# Reshaping a minibinder against shikimate kinase

The surface of shikimate kinase covered by this binder centred on two loops. On one side lay a largely hydrophobic patch, and on the other, nonpolar side chains sat among several arginines. The structures and outcomes described here are all computational predictions, and none was measured in an experiment.

Target sequence: MKNVILIGFMGAGKTTVGERYAKKHGLPMVDTDWLIEERAGMTISEIFAQKGEDEFRRTETAVLQTLLSDTQEKVISVGGGLPLREENRRLLKQLGTVIYLEVNPDTVLKRLKGDTTRPLLQGGDVTRRVEELIAARGPIYREAAGLIVDVNGRSVGEIVTELEERMGFE

Starting binder sequence: MTIKEKAEEWFKAHGQPKPKSFPEFLDRLLDYLNIIGDRYSDEEIQEFFQAALELYNKHYGNQ

Here is the predicted structure of the unmutated complex.
């Protein structure tokens, strides 16, 4: 059996969608960030501060390699930066069906800014940079994915229903 | 740790040395938030993002 693997930007709802899908289908759920922290014995923030980004990236890959040894079908929520390296994309495809929960820039911006408007947070630089980030990284996530699901403006229930339909459930 | 303290810790590690531009700083911050964002509530992400921007302005901003 193949794992169900969720990738996407912050704000895509990977954890919430993954938890709902896993519960509905009686699957365990893991999160690559949980596994990274467990393996390192410290939080991701501490890894960055004490060990640096290169070590964090190596730990991301090591977690995927460990998951390849586990034959139990699971839902896997994947940290947003993990799919950006080609080696990790190859490992994800070996692990199972990769599903990109696609968000637009407006959804990301709402999460970053919320209801509060401040001149710095409303600056054109932030909006433009989020748009550029999504434009640059979106094709990478699309290439990694076996399925792409647009999540903008949709409930968790609607998204899970689409996943079930495309994964071959009723 | 509070969200403000987490942002300070992150800034010490990755908001320095001074980025070449504000967009470069944003790349560092957005990459980090994209890594951890599903672990925090919307309010916590907003607080982190705002604290990080305030730290940037405090250390590198034009008056």
């Amino acid at each position: 059996m193949k794992n169900v693997i969720l990738i996407g930007f912050m704000g895509a709802g990977k954890t919430t969608v993954g938890e709902r899908y896993a519960k509905k289908h009686g699957l365990p759920m893991v999160d690559t960030d949980w596994l990274i922290e467990e393996r390192a014995g410290m939080t991701i923030s501490e890894i960055f501060a004490q060990k640096g980004e290169d070590e964090f990236r190596r730990t991301e890959t090591a977690v995927l390699q460990t998951l390849l040894s586990d034959t139990q079908e699971k839902v896997i929520s994947v940290g947003g930066g993990l799919p950006l390296r080609e080696e990790n994309r190859r490992l994800l495809k070996q692990l199972g069906t990769v599903i990109y929960l696609e968000v637009n820039p407006d959804t990301v911006l709402k999460r970053l800014k919320g209801d509060t408007t401040r001149p710095l947070l409303q600056g054109g630089d932030v909006t433009r940079r989020v748009e550029e980030l999504i434009a640059a990284r979106g094709p990478i996530y699309r290439e990694a994915a076996g399925l792409i699901v647009d999540v903008n403006g949709r409930s968790v229930g609607e998204i899970v229903t689409e996943l079930e339909e495309r994964m071959g459930f009723e | 740790m509070t969200i403000k303290e987490k942002a300070e810790e992150w800034f010490k590690a990755h908001g320095q040395p001074k980025p070449k531009s504000f967009p470069e700083f944003l790349d560092r911050l957005l990459d980090y938030l994209n890594i951890i964002g599903d672990r925090y509530s919307d309010e916590e992400i907003q607080e982190f993002f705002q604290a990080a921007l305030e730290l940037y302005n405090k250390h590198y901003g034009n008056q």

The binder had 63 residues in three helices. The second ran across the target's F9, M10 and G80, the first lay near target F48 and A49, and the third faced target R111 and L112. A script chose the mutations and applied each set to the incumbent, the best design so far.

## H14I + P23E + G37A

In the starting binder, H14 rested against target F48, P23 only grazed target R129, and the backbone of G37 hydrogen-bonded to target R111.

Computed binding went up, and this mutant became the incumbent. E23 formed salt bridges with target R128 and R129, despite the nearby negative charge of target E132. A37 kept the backbone bond and added contact with target M10, while I14 stayed on F48. Charge pairing and extra packing may both have contributed.

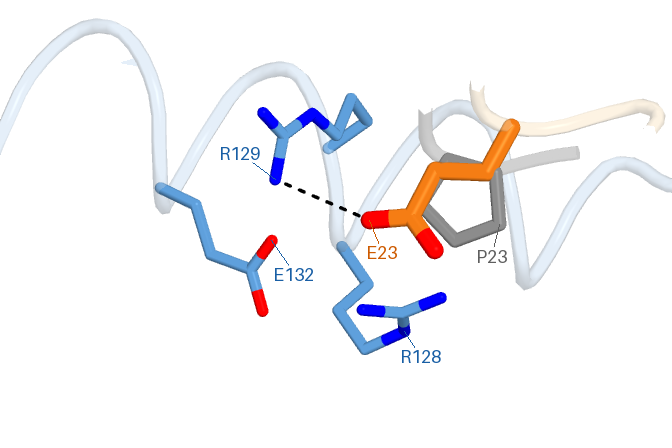
P23E beside target R128, R129 and E132, with the old side chain gray, the new one orange and target residues blue. Dashes in these pictures mark polar contacts in a single prediction; the text follows the consensus of the predictions, so the two can differ.

## D27R + Y40F + F49H

Binder D27 had paired with target R129, Y40 had bonded through its backbone to target R111, and F49 had leaned on target L112, L120 and V126.

Predicted affinity was far lower. R27 found no stable partner, F40 retained the backbone bond, and H49 touched only target L112, hydrogen-bonding to its backbone. Replacing an acid with a positive charge beside a target arginine is a likely cause, though it was not tested alone.

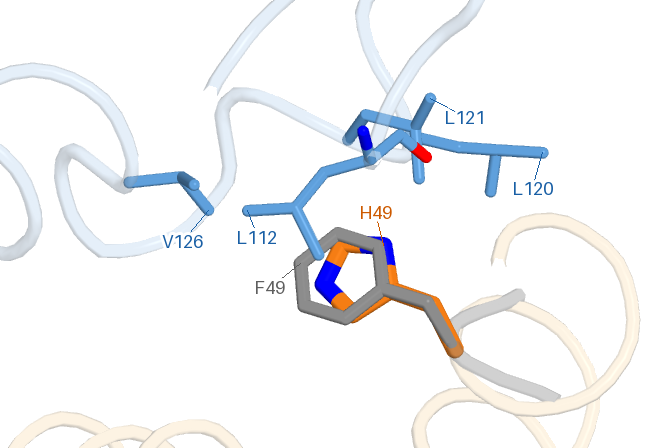
F49H with target L112, L120, L121 and V126.

## I14W + Q46H + Q50G

Here binder I14 started against target F48, Q46 against target K113 and G114, and Q50 in a hydrogen bond with target R118.

The modelled interface deteriorated. Yet W14 reached target E53 as well as F48, and H46 bonded to the target backbone at K110, R111 and K113. G50 gave up the R118 bond, and glycine's tendency to destabilize helices may have helped outweigh the gains.

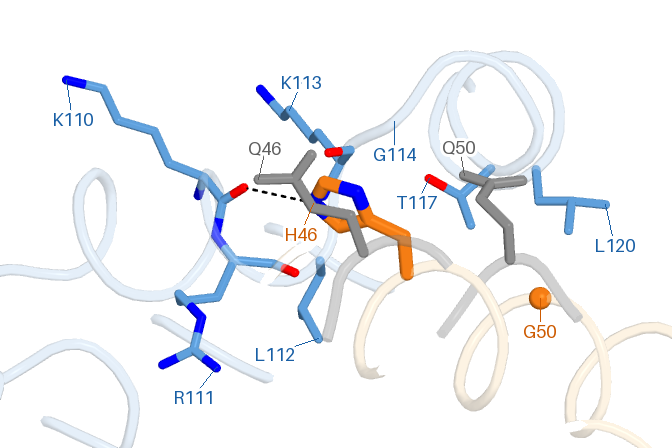
Q46H and Q50G near target K110 through G114, T117 and L120.

## E9D + N34S + E54G

Binder N34 had nestled against target F9 and G80, hydrogen-bonding to the backbones of M10 and G80. E9 had sat near the like-charged target E46, and E54 had paired with target R118.

Computed binding went down sharply. S34 exchanged the loop contacts for a hydrogen bond to target R137, D9 had no lasting contact, and G54 lost the salt bridge. Serine was probably too short to fill the central site, and the glycine may have weakened the third helix.

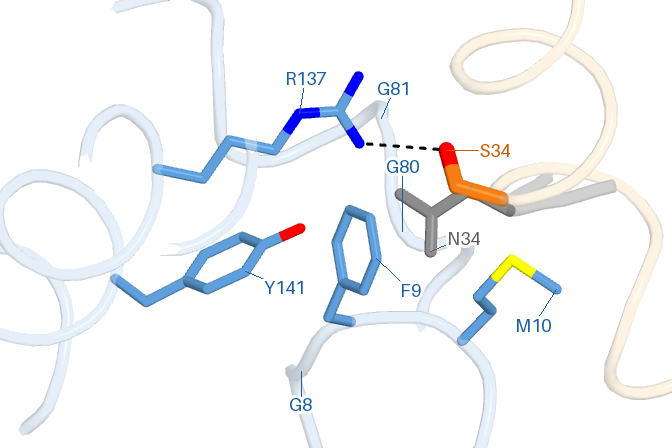
N34S among target F9, M10, G80, R137 and Y141.

## E23W + D38S + I45E

These mutations replaced binder E23, paired with target R128 and R129; D38, paired with target K14; and I45, which lay against target R111.

The combination was predicted to be very harmful. The binder could not be placed reliably, so its new contacts were unknown. Removing salt bridges at two separate sites is a plausible explanation.

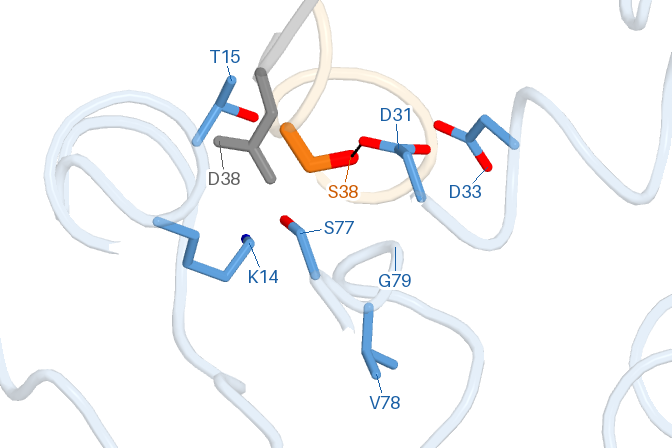
D38S with nearby target residues including K14, T15, D31 and S77.

## I14T + N34L + F49V

On the incumbent, I14 met target F48, N34 bonded to target M10 and G80, and F49 covered target L112, L120 and V126.

This mutant had lower predicted affinity. L34 preserved contact with target F9 and G80 and the bond between backbones, but a leucine side chain cannot form hydrogen bonds. T14 left F48, and V49 shifted to target L121. The result suggested that position 34 needed polarity as well as bulk.

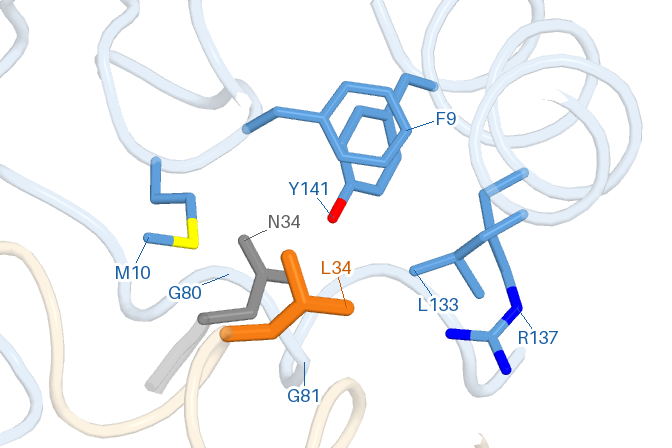
N34L surrounded by target F9, M10, G80, L133 and R137.

## E23R + D31E + Q46K

Binder E23 had formed salt bridges with target R128 and R129, and binder D31 with target R137. Q46 had touched target K113 and G114.

Computed binding was essentially unchanged, and the incumbent stayed. R23 paired with target E132 and E31 with target R57, although each also sat near a like charge. K46 added contact with target L112. The mixed charges on this surface apparently offered substitute partners.

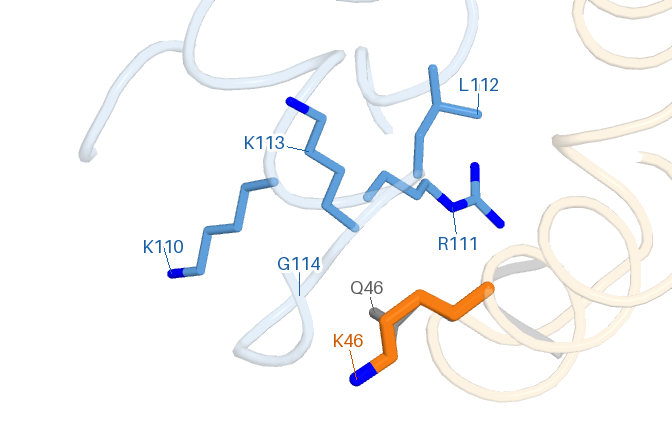
Q46K alongside target K110 through G114.

## I14W + A37L + D42F

Before mutation, binder I14 contacted target F48, A37 fitted against target M10 while its backbone bonded to R111, and D42 made a salt bridge with that same arginine.

The modelled interface deteriorated severely, and no dependable bound arrangement emerged. Leucine may have been too large for position 37, while phenylalanine removed the charge facing R111.

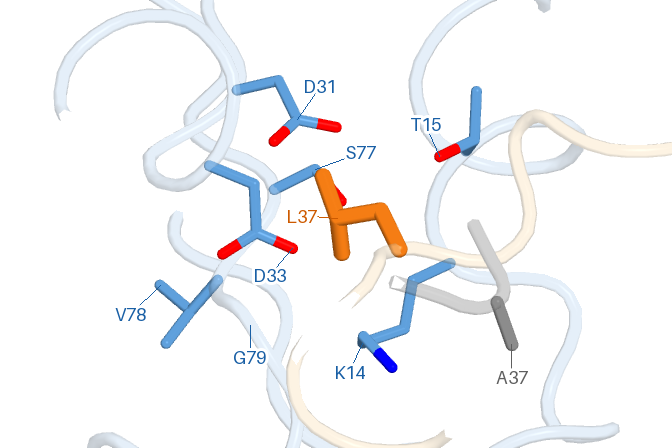
A37L laid onto the incumbent's pose, near target K14, T15, D31, D33 and S77.

## A37Q + R39K + Y40Q

Binder A37 had touched target M10, and R39 had paired with target E37. Both A37 and Y40 had used their backbones to bond to target R111.

Predicted affinity came out much lower. Those backbone bonds survived, and Q37 even added bonds to target M10 and G11. However, K39 lay against target D33 and W34 without the salt bridge, and binder I35 lost target F48. Crowding at position 37 is possible, but the contacts did not clearly explain so large a drop.

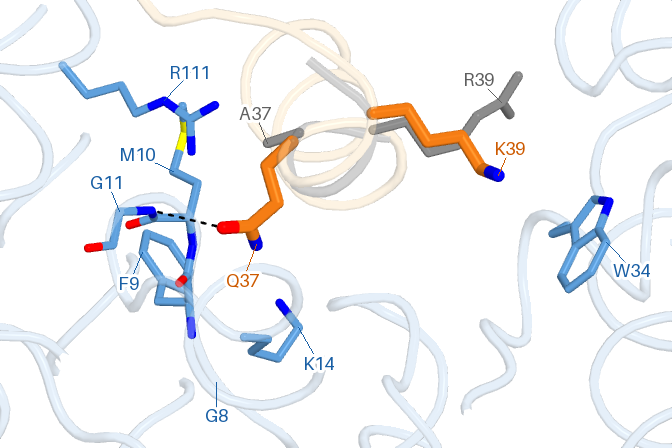
A37Q and R39K with target M10, G11, K14, W34 and R111.

## W10N + D42W + Q50N

Binder W10 had only brushed target S45, whereas D42 had a salt bridge to target R111 and Q50 a hydrogen bond to target R118.

Together the mutations were predicted to be harmful. W42 spread over target M10, G11, R111 and L112, while N10 and N50 made only glancing contact. The broader packing apparently failed to repay the lost polar interactions, and removing W10 may also have loosened the binder's own fold.

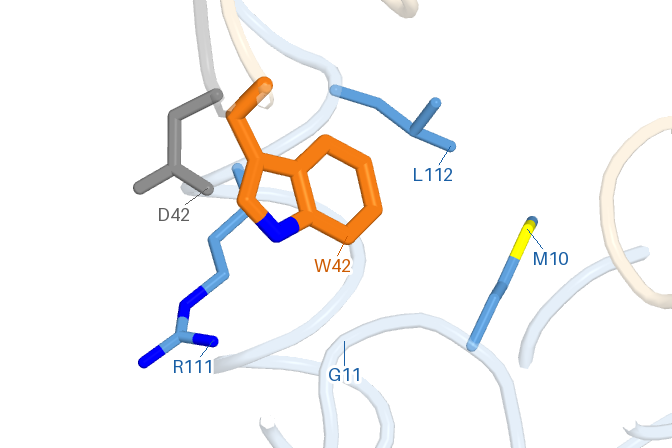
D42W beside target M10, G11, R111 and L112.

## L26D + L33M + D42Y

Binder L26 had rested on target V126 and R129, and L33 on target M10. D42 had been the charged partner of target R111.

Computed binding fell steeply, leaving no trustworthy model of the complex. Putting a charge against a valine while removing another from beside an arginine probably mismatched both sites.

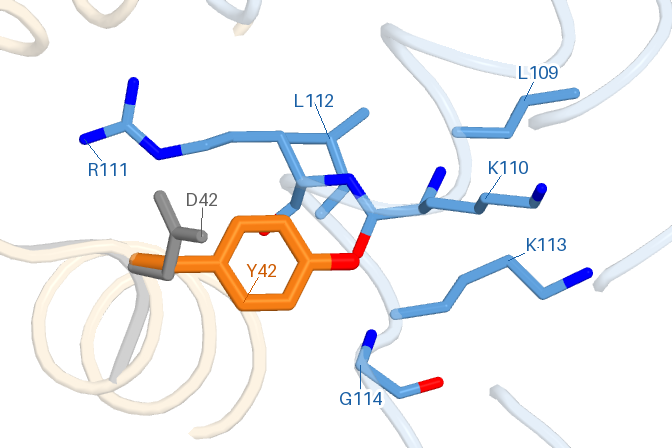
D42Y superimposed on the incumbent's pose, next to target L109 through G114.

## E9I + L26F + E54W

In the incumbent, E9 lay near target E46, L26 met target V126 and R129, and E54 paired with target R118.

Predicted affinity was lower. F26 extended to target V130, but I9 and W54 hardly reached the target. Binder F22 also lost target D125, and N34 lost a bond to target G80. The bigger ring may have nudged the second helix, adding to the cost of the missing salt bridge.

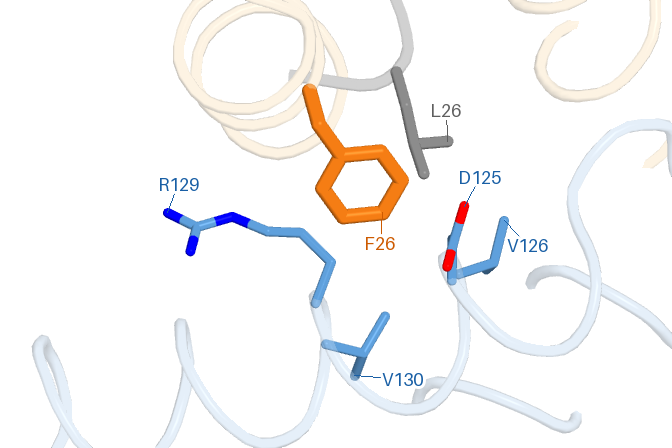
L26F facing target D125, V126, R129 and V130.

## A7V + Y32F + I45V

Binder A7 had no persistent target contact, Y32 lay on target S45, and I45 touched target R111.

The set was predicted to be harmless but brought no clear gain, so it was not kept. V7 remained off the interface, F32 added target F48, and V45 stayed on R111. These conservative substitutions seemed to preserve most of the existing fit.

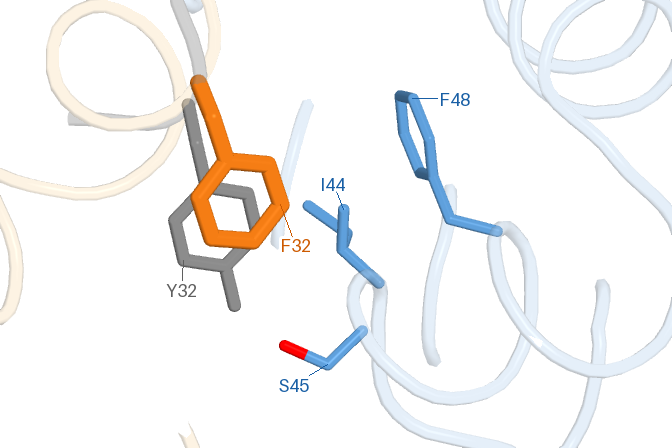
Y32F next to target I44, S45 and F48.

## A13I + D31G + S41D

Binder A13 had contacted target A49, binder D31 had paired with target R137, and S41 had skimmed target R111.

A large fall in computed binding followed. I13 and D41 kept much the same contacts, but G31 held none, and binder N34 lost a bond to target G80. Since glutamate had been tolerated at position 31, the likely trouble was losing the acid, adding a flexible glycine within the helix, or both.

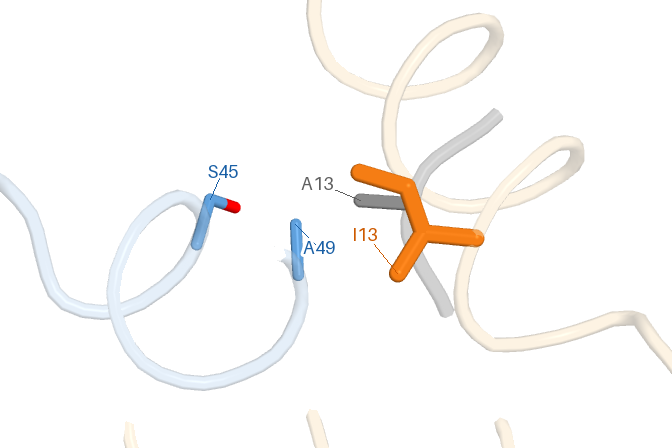
A13I near target S45 and A49.

## E9Q + L30H + L33E

Binder L30 had sat among target L112, R129 and V130, with L33 against target M10 and E9 near target E46.

Predicted affinity was far lower, and the binder's position became uncertain. Both leucines had covered nonpolar groups, so the cost of burying polar replacements is a reasonable explanation.

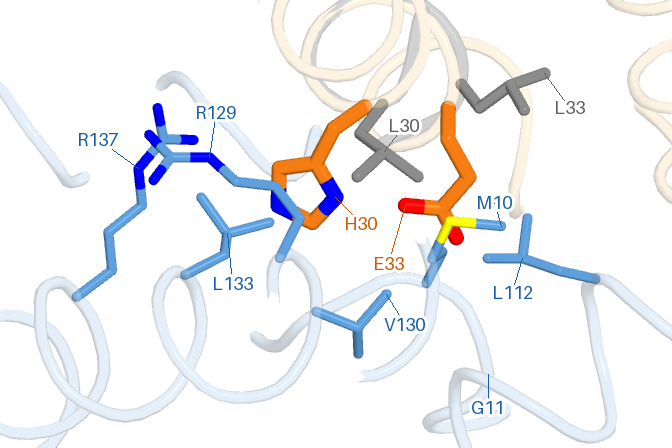
L30H and L33E overlaid on the incumbent's pose, with target M10, L112, R129, V130 and L133.

## Y32F + N34D + R39N

Binder Y32 had touched target S45, N34 had engaged target F9, M10 and G80, and R39 had paired with target E37.

The modelled interface improved, making this mutant the new incumbent. F32 contacted target I44, S45 and F48. D34 retained the loop packing, the bond to M10 and the backbone bond with G80, while N39 hydrogen-bonded to target W34. Y32F had appeared earlier in a neutral set, which hints at a role for the other two mutations, but none was isolated.

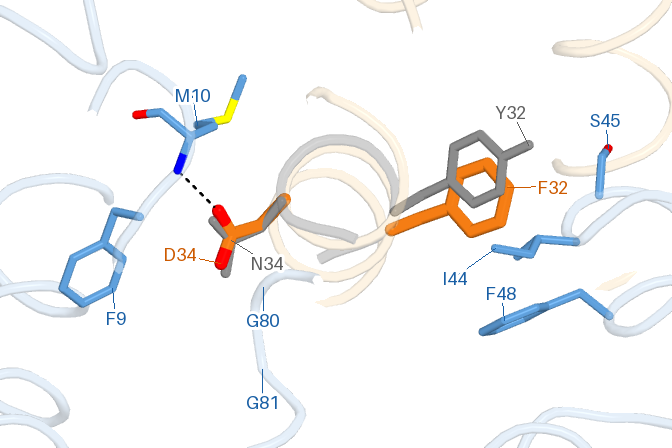
N34D and Y32F with target F9, M10, I44, S45, F48 and G80.

## E9L + K12I + I45V

On this incumbent, E9 rested against target A49, K12 had no regular partner, and I45 met target R111.

Predicted affinity stayed about level, and the mutations were dropped. L9 and V45 kept the same partners, and I12 gained none. Binder M1, K6 and A13 picked up contacts with target E46, S45 and F48 respectively, apparently with little net benefit.

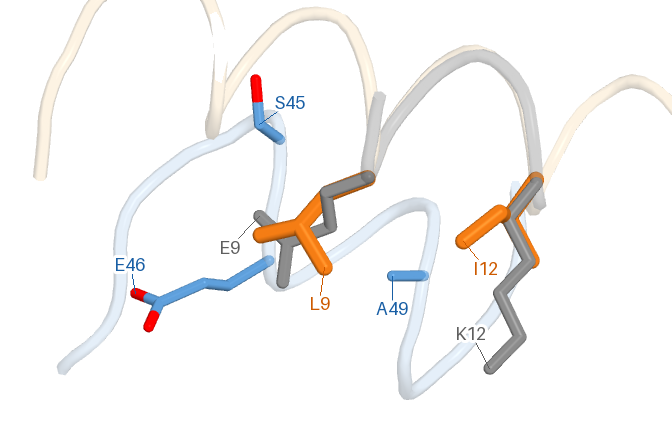
E9L and K12I with target S45, E46 and A49.

## E9L + F49A + Q50N

Binder E9 again began on target A49, while F49 lay against target L112 and V126, and Q50 only just reached target L120.

This combination was predicted to be helpful and became the incumbent. L9 covered target S45, E46 and A49, while binder M1 met E46 and the backbone of K6 bonded to S45. A49 and N50 of the binder made only faint contact. Closer seating of the first helix may have helped, but E9L had also been part of a neutral set, so it cannot take the credit alone.

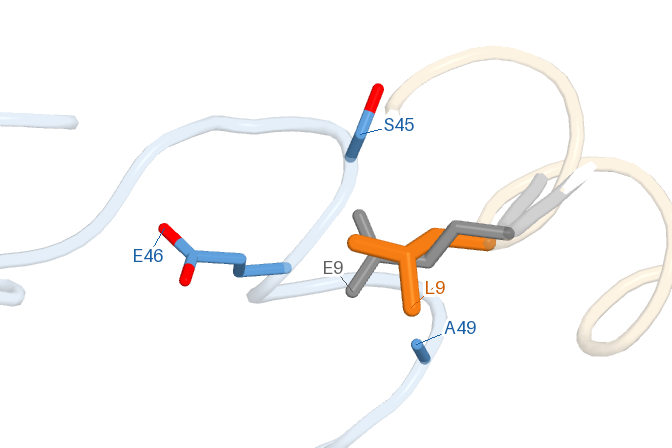
E9L opposite target S45, E46 and A49.

## The resulting design

That last mutant was the best overall, with predicted affinity far higher than at the start. It carried E9L + H14I + P23E + Y32F + N34D + G37A + R39N + F49A + Q50N.

Final binder sequence: MTIKEKAELWFKAIGQPKPKSFEEFLDRLLDFLDIIADNYSDEEIQEFANAALELYNKHYGNQ

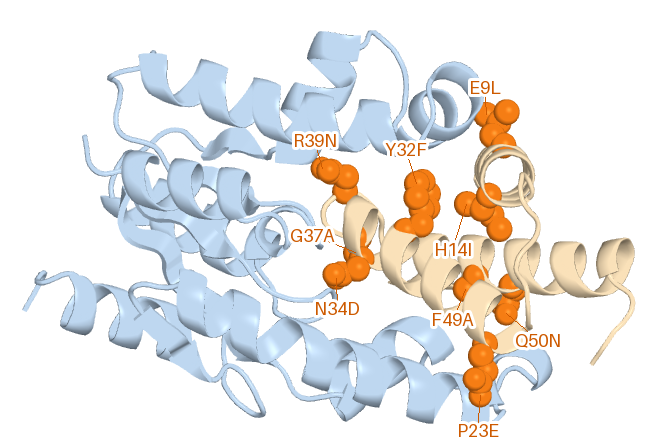
The whole final complex, with the target pale blue, the binder pale orange and the mutated side chains as orange spheres.

## What this target wants from a binder

The predictions favored an interface carried by the second helix, although mutations always came in groups, so each preference is an inference. Leucines suited binder positions 26, 30 and 33, against target V126, L112 and M10. Binder F32, I35 and I36 covered the hydrophobic patch of target I44, F48 and F56. At the centre, position 34 did best as aspartate or asparagine, able to bond to the target's loop backbone, and position 37 as a small alanine.

Around that core, the models favored acids facing the target's positive charges: binder D27 at R129, an acid at position 31 near R57 or R137, D38 at K14, and D42 at R111. The edges were more forgiving. Position 23 accepted either charge, leucine suited position 9, and position 49 did not need an aromatic ring.

The predictions argued against removing those core acids, making the leucines polar, enlarging position 37 or putting glycine into helices. Extra contacts from a bigger side chain were not enough to raise computed binding when the same mutant gave up established salt bridges or hydrogen bonds at the core.